# Reshaping a nanobody against a phospholipid transport protein

The binder covers a mostly helical surface, edged with loops, on the phospholipid transport system transporter-binding protein from Undibacterium. All structures and binding outcomes here are computer predictions, not measurements.

Target: MYTVTGELSHDNANAVVAAGLSAIAAGQSAFDLSALTKIDSSAVAVMIAWQRQAIQKGVQLQFSGYSASLLSLLALYGLNEQFQLHTPERH

Starting nanobody: QVQLQESGGGLVQAGGSLRLSCVASGRLSSSTLSVWFRQAPGKERKFVAAIWGDAALYAESVKGRFTISRDNAKNTVHLQMNSLKPEDTAVYYCHSHDFSTDEEYWGKGTQVTVSS

Computed backbone of the complex, before any changes:
Amino acid sequence: MYTVTGELSHDNANAVVAAGLSAIAAGQSAFDLSALTKIDSSAVAVMIAWQRQAIQKGVQLQFSGYSASLLSLLALYGLNEQFQLHTPERH
Amino acid sequence: QVQLQESGGGLVQAGGSLRLSCVASGRLSSSTLSVWFRQAPGKERKFVAAIWGDAALYAESVKGRFTISRDNAKNTVHLQMNSLKPEDTAVYYCHSHDFSTDEEYWGKGTQVTVSS
């Protein structure tokens, strides 16, 4: 599992993209977003960049720990179906 | 307010092709996320394709048939639609978001109708 940390914002987007791409190259496919402290619309672009690389490598990314704010941003663009989003459900 | 102008819609027979264009009145850059989505009457809006930098992502229903591209010099986003099907019939919307300014840009949509 790869834990994403810090801000997911325009000022930090390229660094966040690069770190996630390195994790995919190292064989990680489960991304935990619960430690992110600030999220704006650039999160959508970052996730697109990660997903494209994962598809090229034949890897299915799974995302968990995302905020309601991020889910709302994805829904705004109609992208919530394009990602494997782990929604809290009862065992 | 920056505006987007869609064009290229129309009536086409199944198996045909259309090329949609979305011209921005403001600057498009590598910091801009551009999205095409579509909405048929009485249905929810659906994602079609997105592009950010060189990264493009497609809905499974259009993968291999549609291609999104961007020409930053002309502030234009394109959607090349090949092998069109009746289920592709919808109003197609171009939407862009510039992350450096946090500004959103909207189009009014262009109708695509695919007859069998």

Numbering runs sequentially along each chain, following no antibody scheme. Each step makes replacements in the working design, the best binder so far, and is judged against it.

## Step 1

Q: Are Ser31→Asp and Val35→Phe, both in CDR1, likely to reinforce the interaction?

A: Yes, likely greatly reinforced, and both are kept. Ser31 only grazed the target's His10, whereas Asp31 rests against it and forms a hydrogen bond. Phe35 retains valine's contact with the target's Tyr77 and also reaches Leu79, plausibly covering more hydrophobic surface. The binder's Arg45 loses a hydrogen bond. Neither replacement can be credited alone.

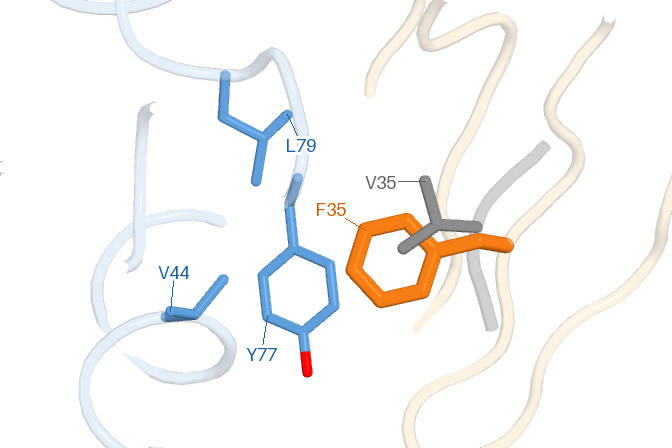
Val35→Phe near the target's Val44, Tyr77 and Leu79, with the old side chain gray, the new one orange and target residues blue. In every panel, a dashed line is a polar contact in that particular model; only those that persist from model to model count as bonds in the text.

## Step 2

Q: Do Phe35→Asp and, in CDR2, Tyr58→Lys give better predicted affinity?

A: No, far poorer, so both are dropped. The complex cannot be modelled reliably. Tyr58 only brushed the target's Gln82, so the likelier culprit is a charge replacing the ring against the target's Tyr77 and Leu79.

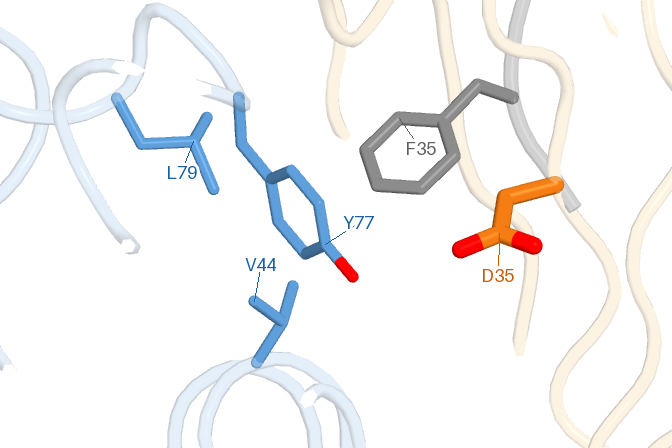
Phe35→Asp beside the target's Val44, Tyr77 and Leu79.

## Step 3

Q: In which direction does Phe99→Leu, in CDR3, push predicted binding?

A: Upward, and it is kept. Phenylalanine touched the target's His10, Ser41, Ser42 and Ala45; leucine touches just the serines. However, the binder's His95 and His97 gain contacts with the target's Tyr77, and its Ser100 meets His10. The smaller side chain may let the loop settle better.

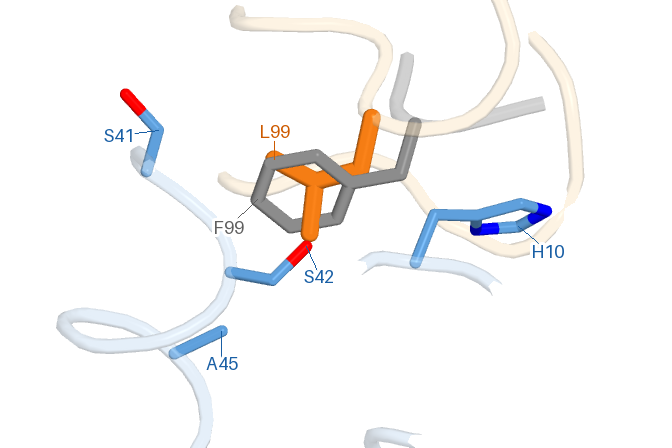
Phe99→Leu among the target's His10, Ser41, Ser42 and Ala45.

## Step 4

Q: Would Leu33→Ile in CDR1 and Ala59→Pro in CDR2 likely compromise the binder's hold?

A: Unlikely; the hold probably stays about the same, and neither is kept. Ile33 adds the target's Ala45 to leucine's Val44 contact, while position 59 remains peripheral. New hydrogen bonds from the binder's Asp102 and Glu104 may be offset by Asp31 and Ser100 losing the target's His10.

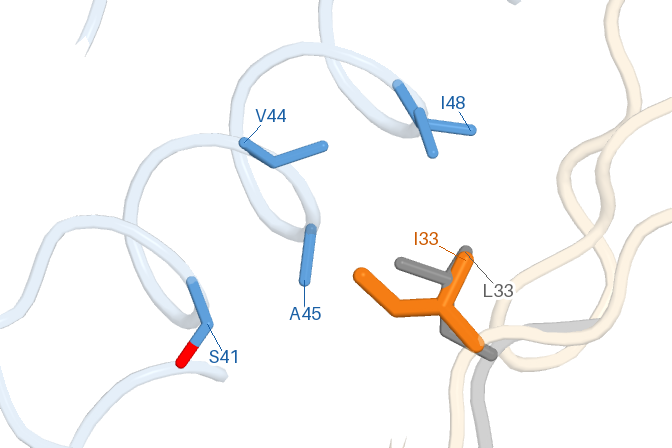
Leu33→Ile near the target's Ser41, Val44, Ala45 and Ile48.

## Step 5

Q: True or false: Phe35→Tyr with Asp54→Gln, in CDR2, would boost predicted affinity.

A: False; it falls steeply, and both are discarded. Tyr35 still meets the target's Tyr77 and Leu79, but its polar hydroxyl may suit that spot poorly. Gln54 loses the backbone hydrogen bond that Asp54 made with the target's Arg52, along with the complementary negative charge. Either could be responsible.

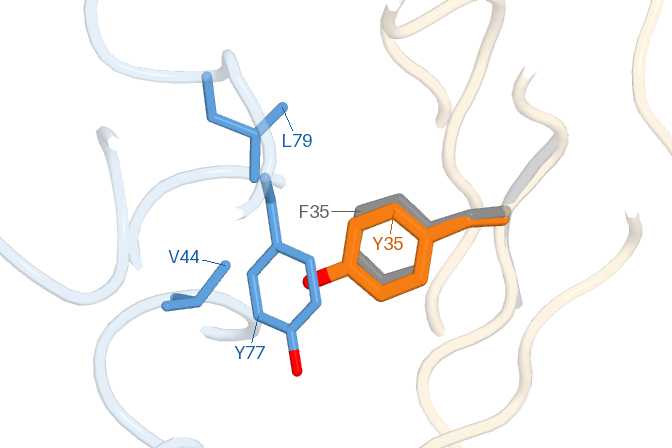
Phe35→Tyr beside the target's Val44, Tyr77 and Leu79.

## Step 6

Q: Are Leu33→Met and Phe35→His likely to reinforce the interaction?

A: No, likely badly undermined, so the working design stands. No dependable binding arrangement emerges. Leu33 lay against the target's Val44, and Phe35 against Tyr77 and Leu79; flexible methionine or the more polar histidine may serve these hydrophobic partners less well.

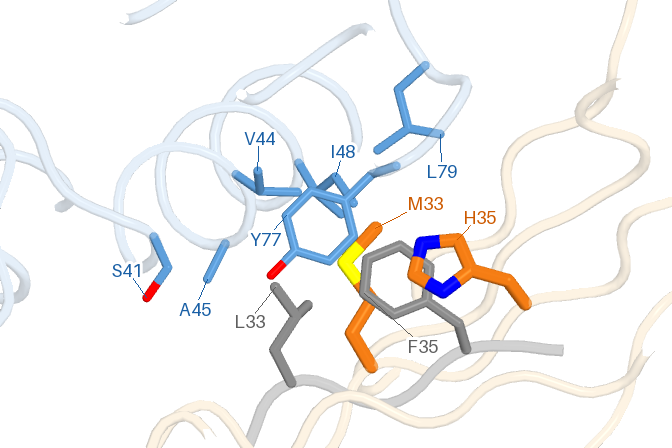
Leu33→Met and Phe35→His near the target's Val44, Ile48, Tyr77 and Leu79.

## Step 7

Q: Do Ser100→Thr and Glu104→Gly, both in CDR3, give better predicted affinity?

A: Yes, better, and both carry forward. Thr100 touches the target's His10 more lightly than serine did, and Gly104 gives up a faint contact with Tyr77. The binder's Leu57 gains the target's Arg52, but these contacts do not clearly explain the improvement.

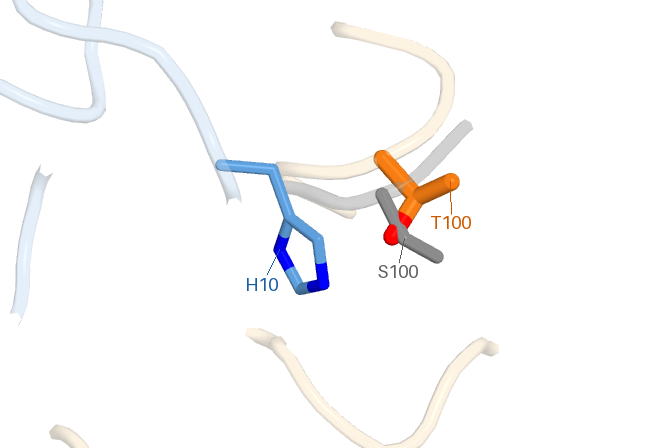
Ser100→Thr beside the target's His10.

## Step 8

Q: Which way do Phe35→His and, in CDR2, Leu57→Phe push predicted binding?

A: Sharply downward, so neither stays. The binder's placement becomes uncertain. Leu57 nestled among the target's Ile48, Gln51, Arg52 and Phe83, where a ring may be too bulky. Histidine at 35 also featured in step 6, however, and might account for both losses.

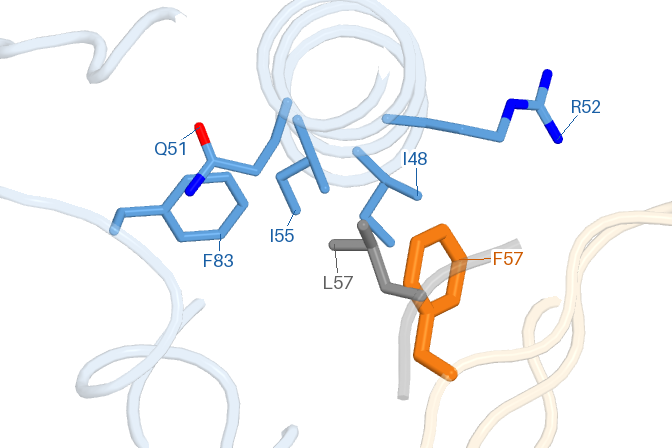
Leu57→Phe among the target's Ile48, Gln51, Arg52, Ile55 and Phe83.

## Step 9

Q: Would Asp102→Asn, in CDR3, likely compromise the hold?

A: Unlikely; the hold is probably about unchanged, and Asp102 stays. Aspartate skimmed the target's Ser41, and asparagine skims Asp40 instead. With so little contact, the charge seems to matter little at this stage.

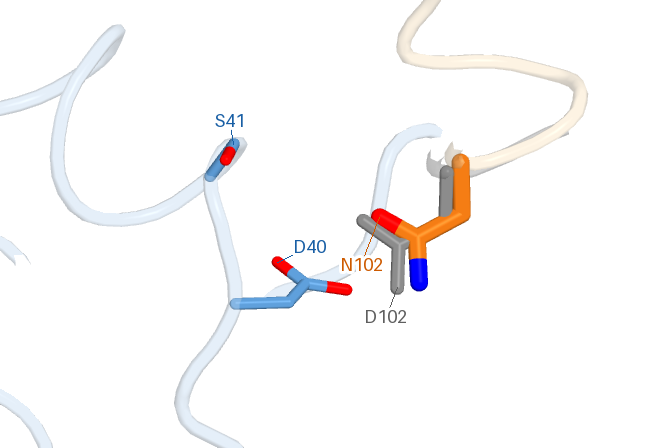
Asp102→Asn near the target's Asp40 and Ser41.

## Step 10

Q: True or false: Leu33→Trp with His95→Leu, in CDR3, would boost predicted affinity.

A: False; it drops a long way, and both are rejected. No trustworthy complex is found. Tryptophan may crowd the space Leu33 filled beside the target's Val44, or leucine may be a poor substitute for the His95 ring against the target's Tyr77.

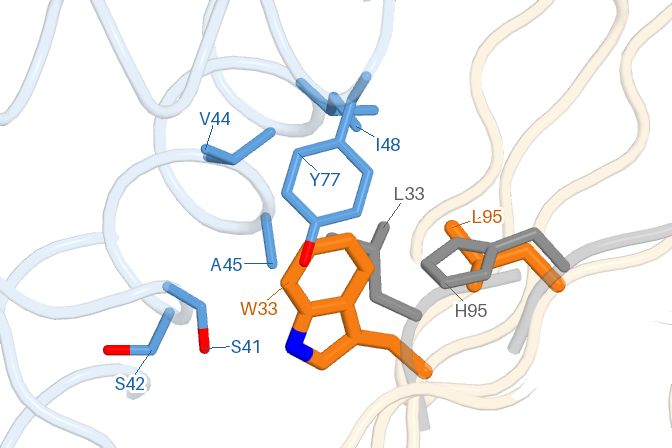
Leu33→Trp and His95→Leu near the target's Ser41, Val44, Ile48 and Tyr77.

## Step 11

Q: Is Phe35→Pro likely to reinforce the interaction?

A: No, likely severely undermined, so Phe35 remains. Proline touches the target's Tyr77 but misses Leu79, and the binder's Leu57 loses the target's Arg52 and Phe83. This lone replacement shows that position 35 matters, probably through its reach, though proline may also distort the backbone.

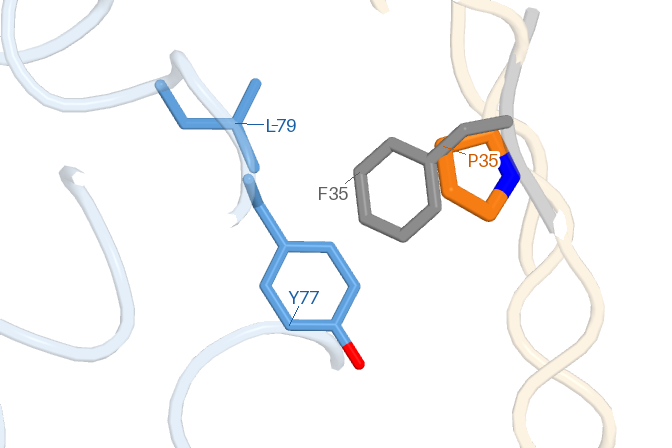
Phe35→Pro beside the target's Tyr77 and Leu79.

## Step 12

Q: Does Leu57→Tyr give better predicted affinity?

A: No, far poorer, and leucine is retained. Tyrosine keeps the target's Gln51, reaches Ile55 and Gln82, and hydrogen-bonds to the Gln82 backbone. But it abandons Ile48, Arg52 and Phe83, while the binder's Phe35 loses the target's Leu79. A new hydrogen bond apparently cannot repay the loss of a snug hydrophobic fit.

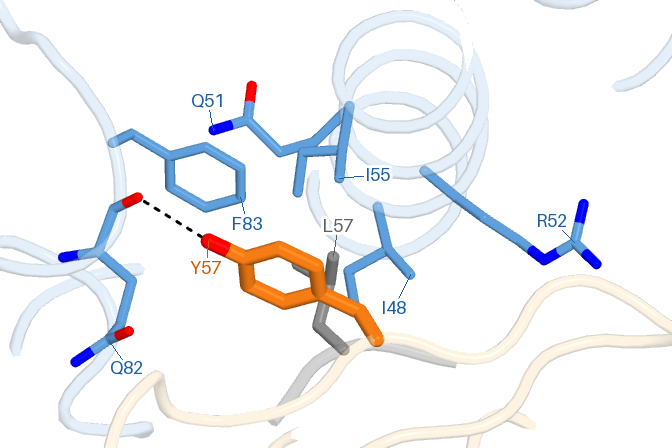
Leu57→Tyr among the target's Ile48, Gln51, Arg52, Ile55, Gln82 and Phe83.

## Step 13

Q: In which direction does His97→Thr, in CDR3, push predicted binding?

A: Upward, and it joins the working design. Histidine hydrogen-bonded to the target's Ser41 and Tyr77; threonine keeps only the Tyr77 bond. The binder's Asp102 now bonds to the Ser41 backbone, while its Trp52 and Thr100 settle against the target's Val46 and His10, respectively. A compact side chain may let these neighbours approach.

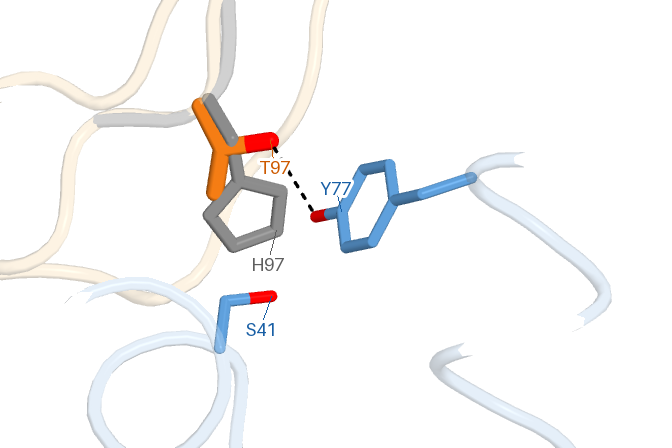
His97→Thr near the target's Ser41 and Tyr77.

## Step 14

Q: Would Leu99→Phe and Asp102→Thr likely compromise the hold?

A: Yes, likely by a wide margin, so both are set aside. Phe99 regains the target's His10 and Ala45, but Thr102 makes no lasting contact, forfeiting aspartate's hydrogen bonds to the target's Ser41. The binder's Trp52 and Thr100 also lose contacts. Relieving the like-charge pairing with the target's Asp40 evidently does not compensate.

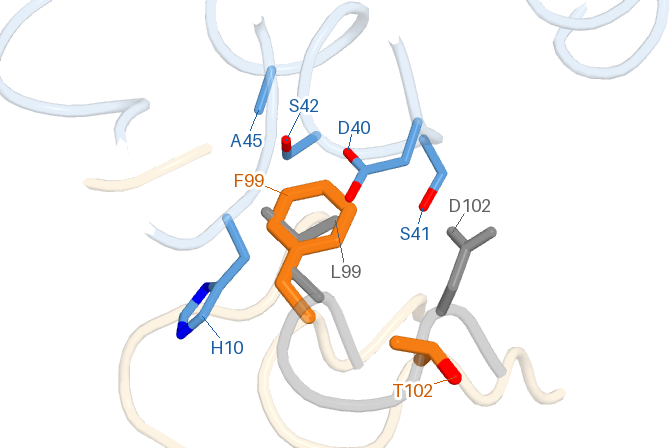
Leu99→Phe and Asp102→Thr near the target's His10, Asp40, Ser41, Ser42 and Ala45.

## Step 15

Q: True or false: Leu99→Phe alone would boost predicted affinity.

A: False; it falls heavily, and Leu99 stays. The ring again adds the target's His10 and Ala45, yet the binder's Trp52, Thr100 and Asp102 lose their respective contacts with Val46, His10 and the Ser41 backbone. The ring may prop the surfaces apart. It could explain step 14 by itself, leaving the effect of Thr102 unresolved.

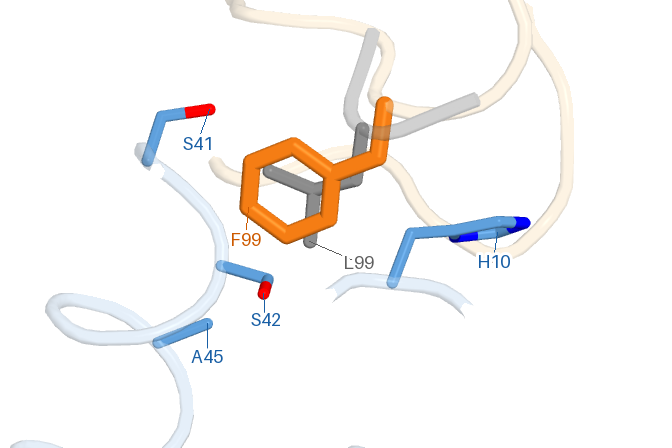
Leu99→Phe among the target's His10, Ser41, Ser42 and Ala45.

## Step 16

Q: Are Tyr58→Ser and Leu99→Lys likely to reinforce the interaction?

A: No, likely undermined, and neither is adopted. Position 58 still just brushes the target's Gln82. Lys99 keeps the target's Ser42 but loses Ser41, and the binder's Trp52 loses Val46. A long, charged chain may fit less neatly than leucine, though Ser58 could contribute.

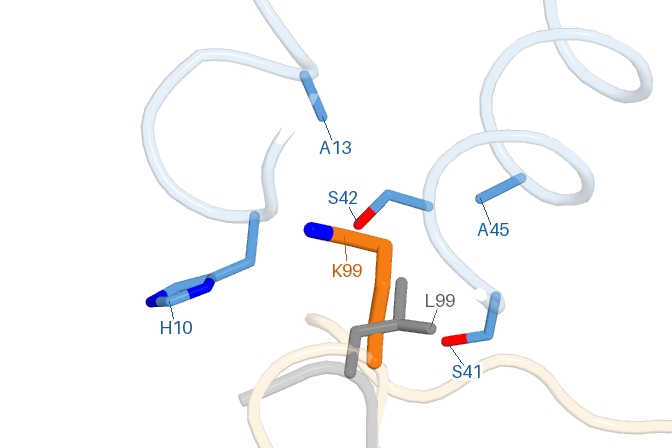
Leu99→Lys near the target's His10, Ala13, Ser41, Ser42 and Ala45.

## What this target wants

The best design comes from step 13 and carries Ser31→Asp, Val35→Phe, His97→Thr, Phe99→Leu, Ser100→Thr and Glu104→Gly. Its interface is confidently modelled, and it is predicted to bind far better than the start.

Final nanobody: QVQLQESGGGLVQAGGSLRLSCVASGRLSSDTLSFWFRQAPGKERKFVAAIWGDAALYAESVKGRFTISRDNAKNTVHLQMNSLKPEDTAVYYCHSTDLTTDEGYWGKGTQVTVSS

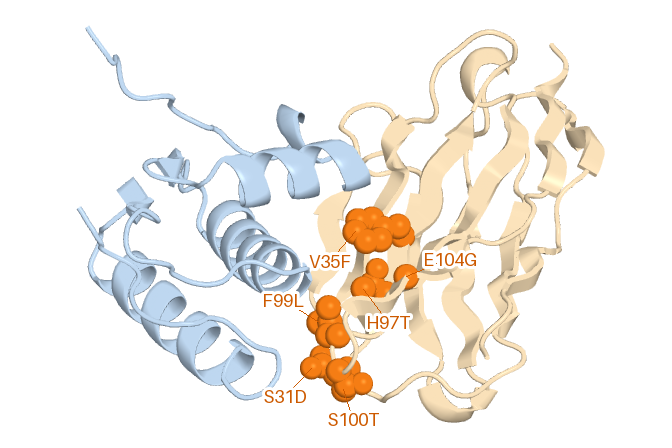
The final complex, with the target pale blue, the binder pale orange and side chains that differ from the start as orange spheres.

The predictions favor aromatic cover around the target's Tyr77 and Leu79, supplied by the binder's Phe35 with Phe37, Phe47 and His95. Along the target's Val44 to Arg52 helix, they favor medium aliphatic side chains: leucine or isoleucine at binder position 33, and leucine at 57. The binder's Trp52, never varied, spans the target's Ala13, Val17, Ala45, Val46 and Ala49, while its Asp54 forms a salt bridge with the target's Arg52.

In CDR3, compact residues are favored: Thr97 to hydrogen-bond with the target's Tyr77, and Leu99 against Ser41 and Ser42, with Asp102 free to bond to Ser41.

The clearest things to avoid, by these predictions, are proline at 35, tyrosine at 57 and phenylalanine at 99. Polar or charged residues at 35 also look unfavorable, though they were tried only in pairs. Extra contacts from one side chain appear to be a poor trade when they cost its neighbours theirs.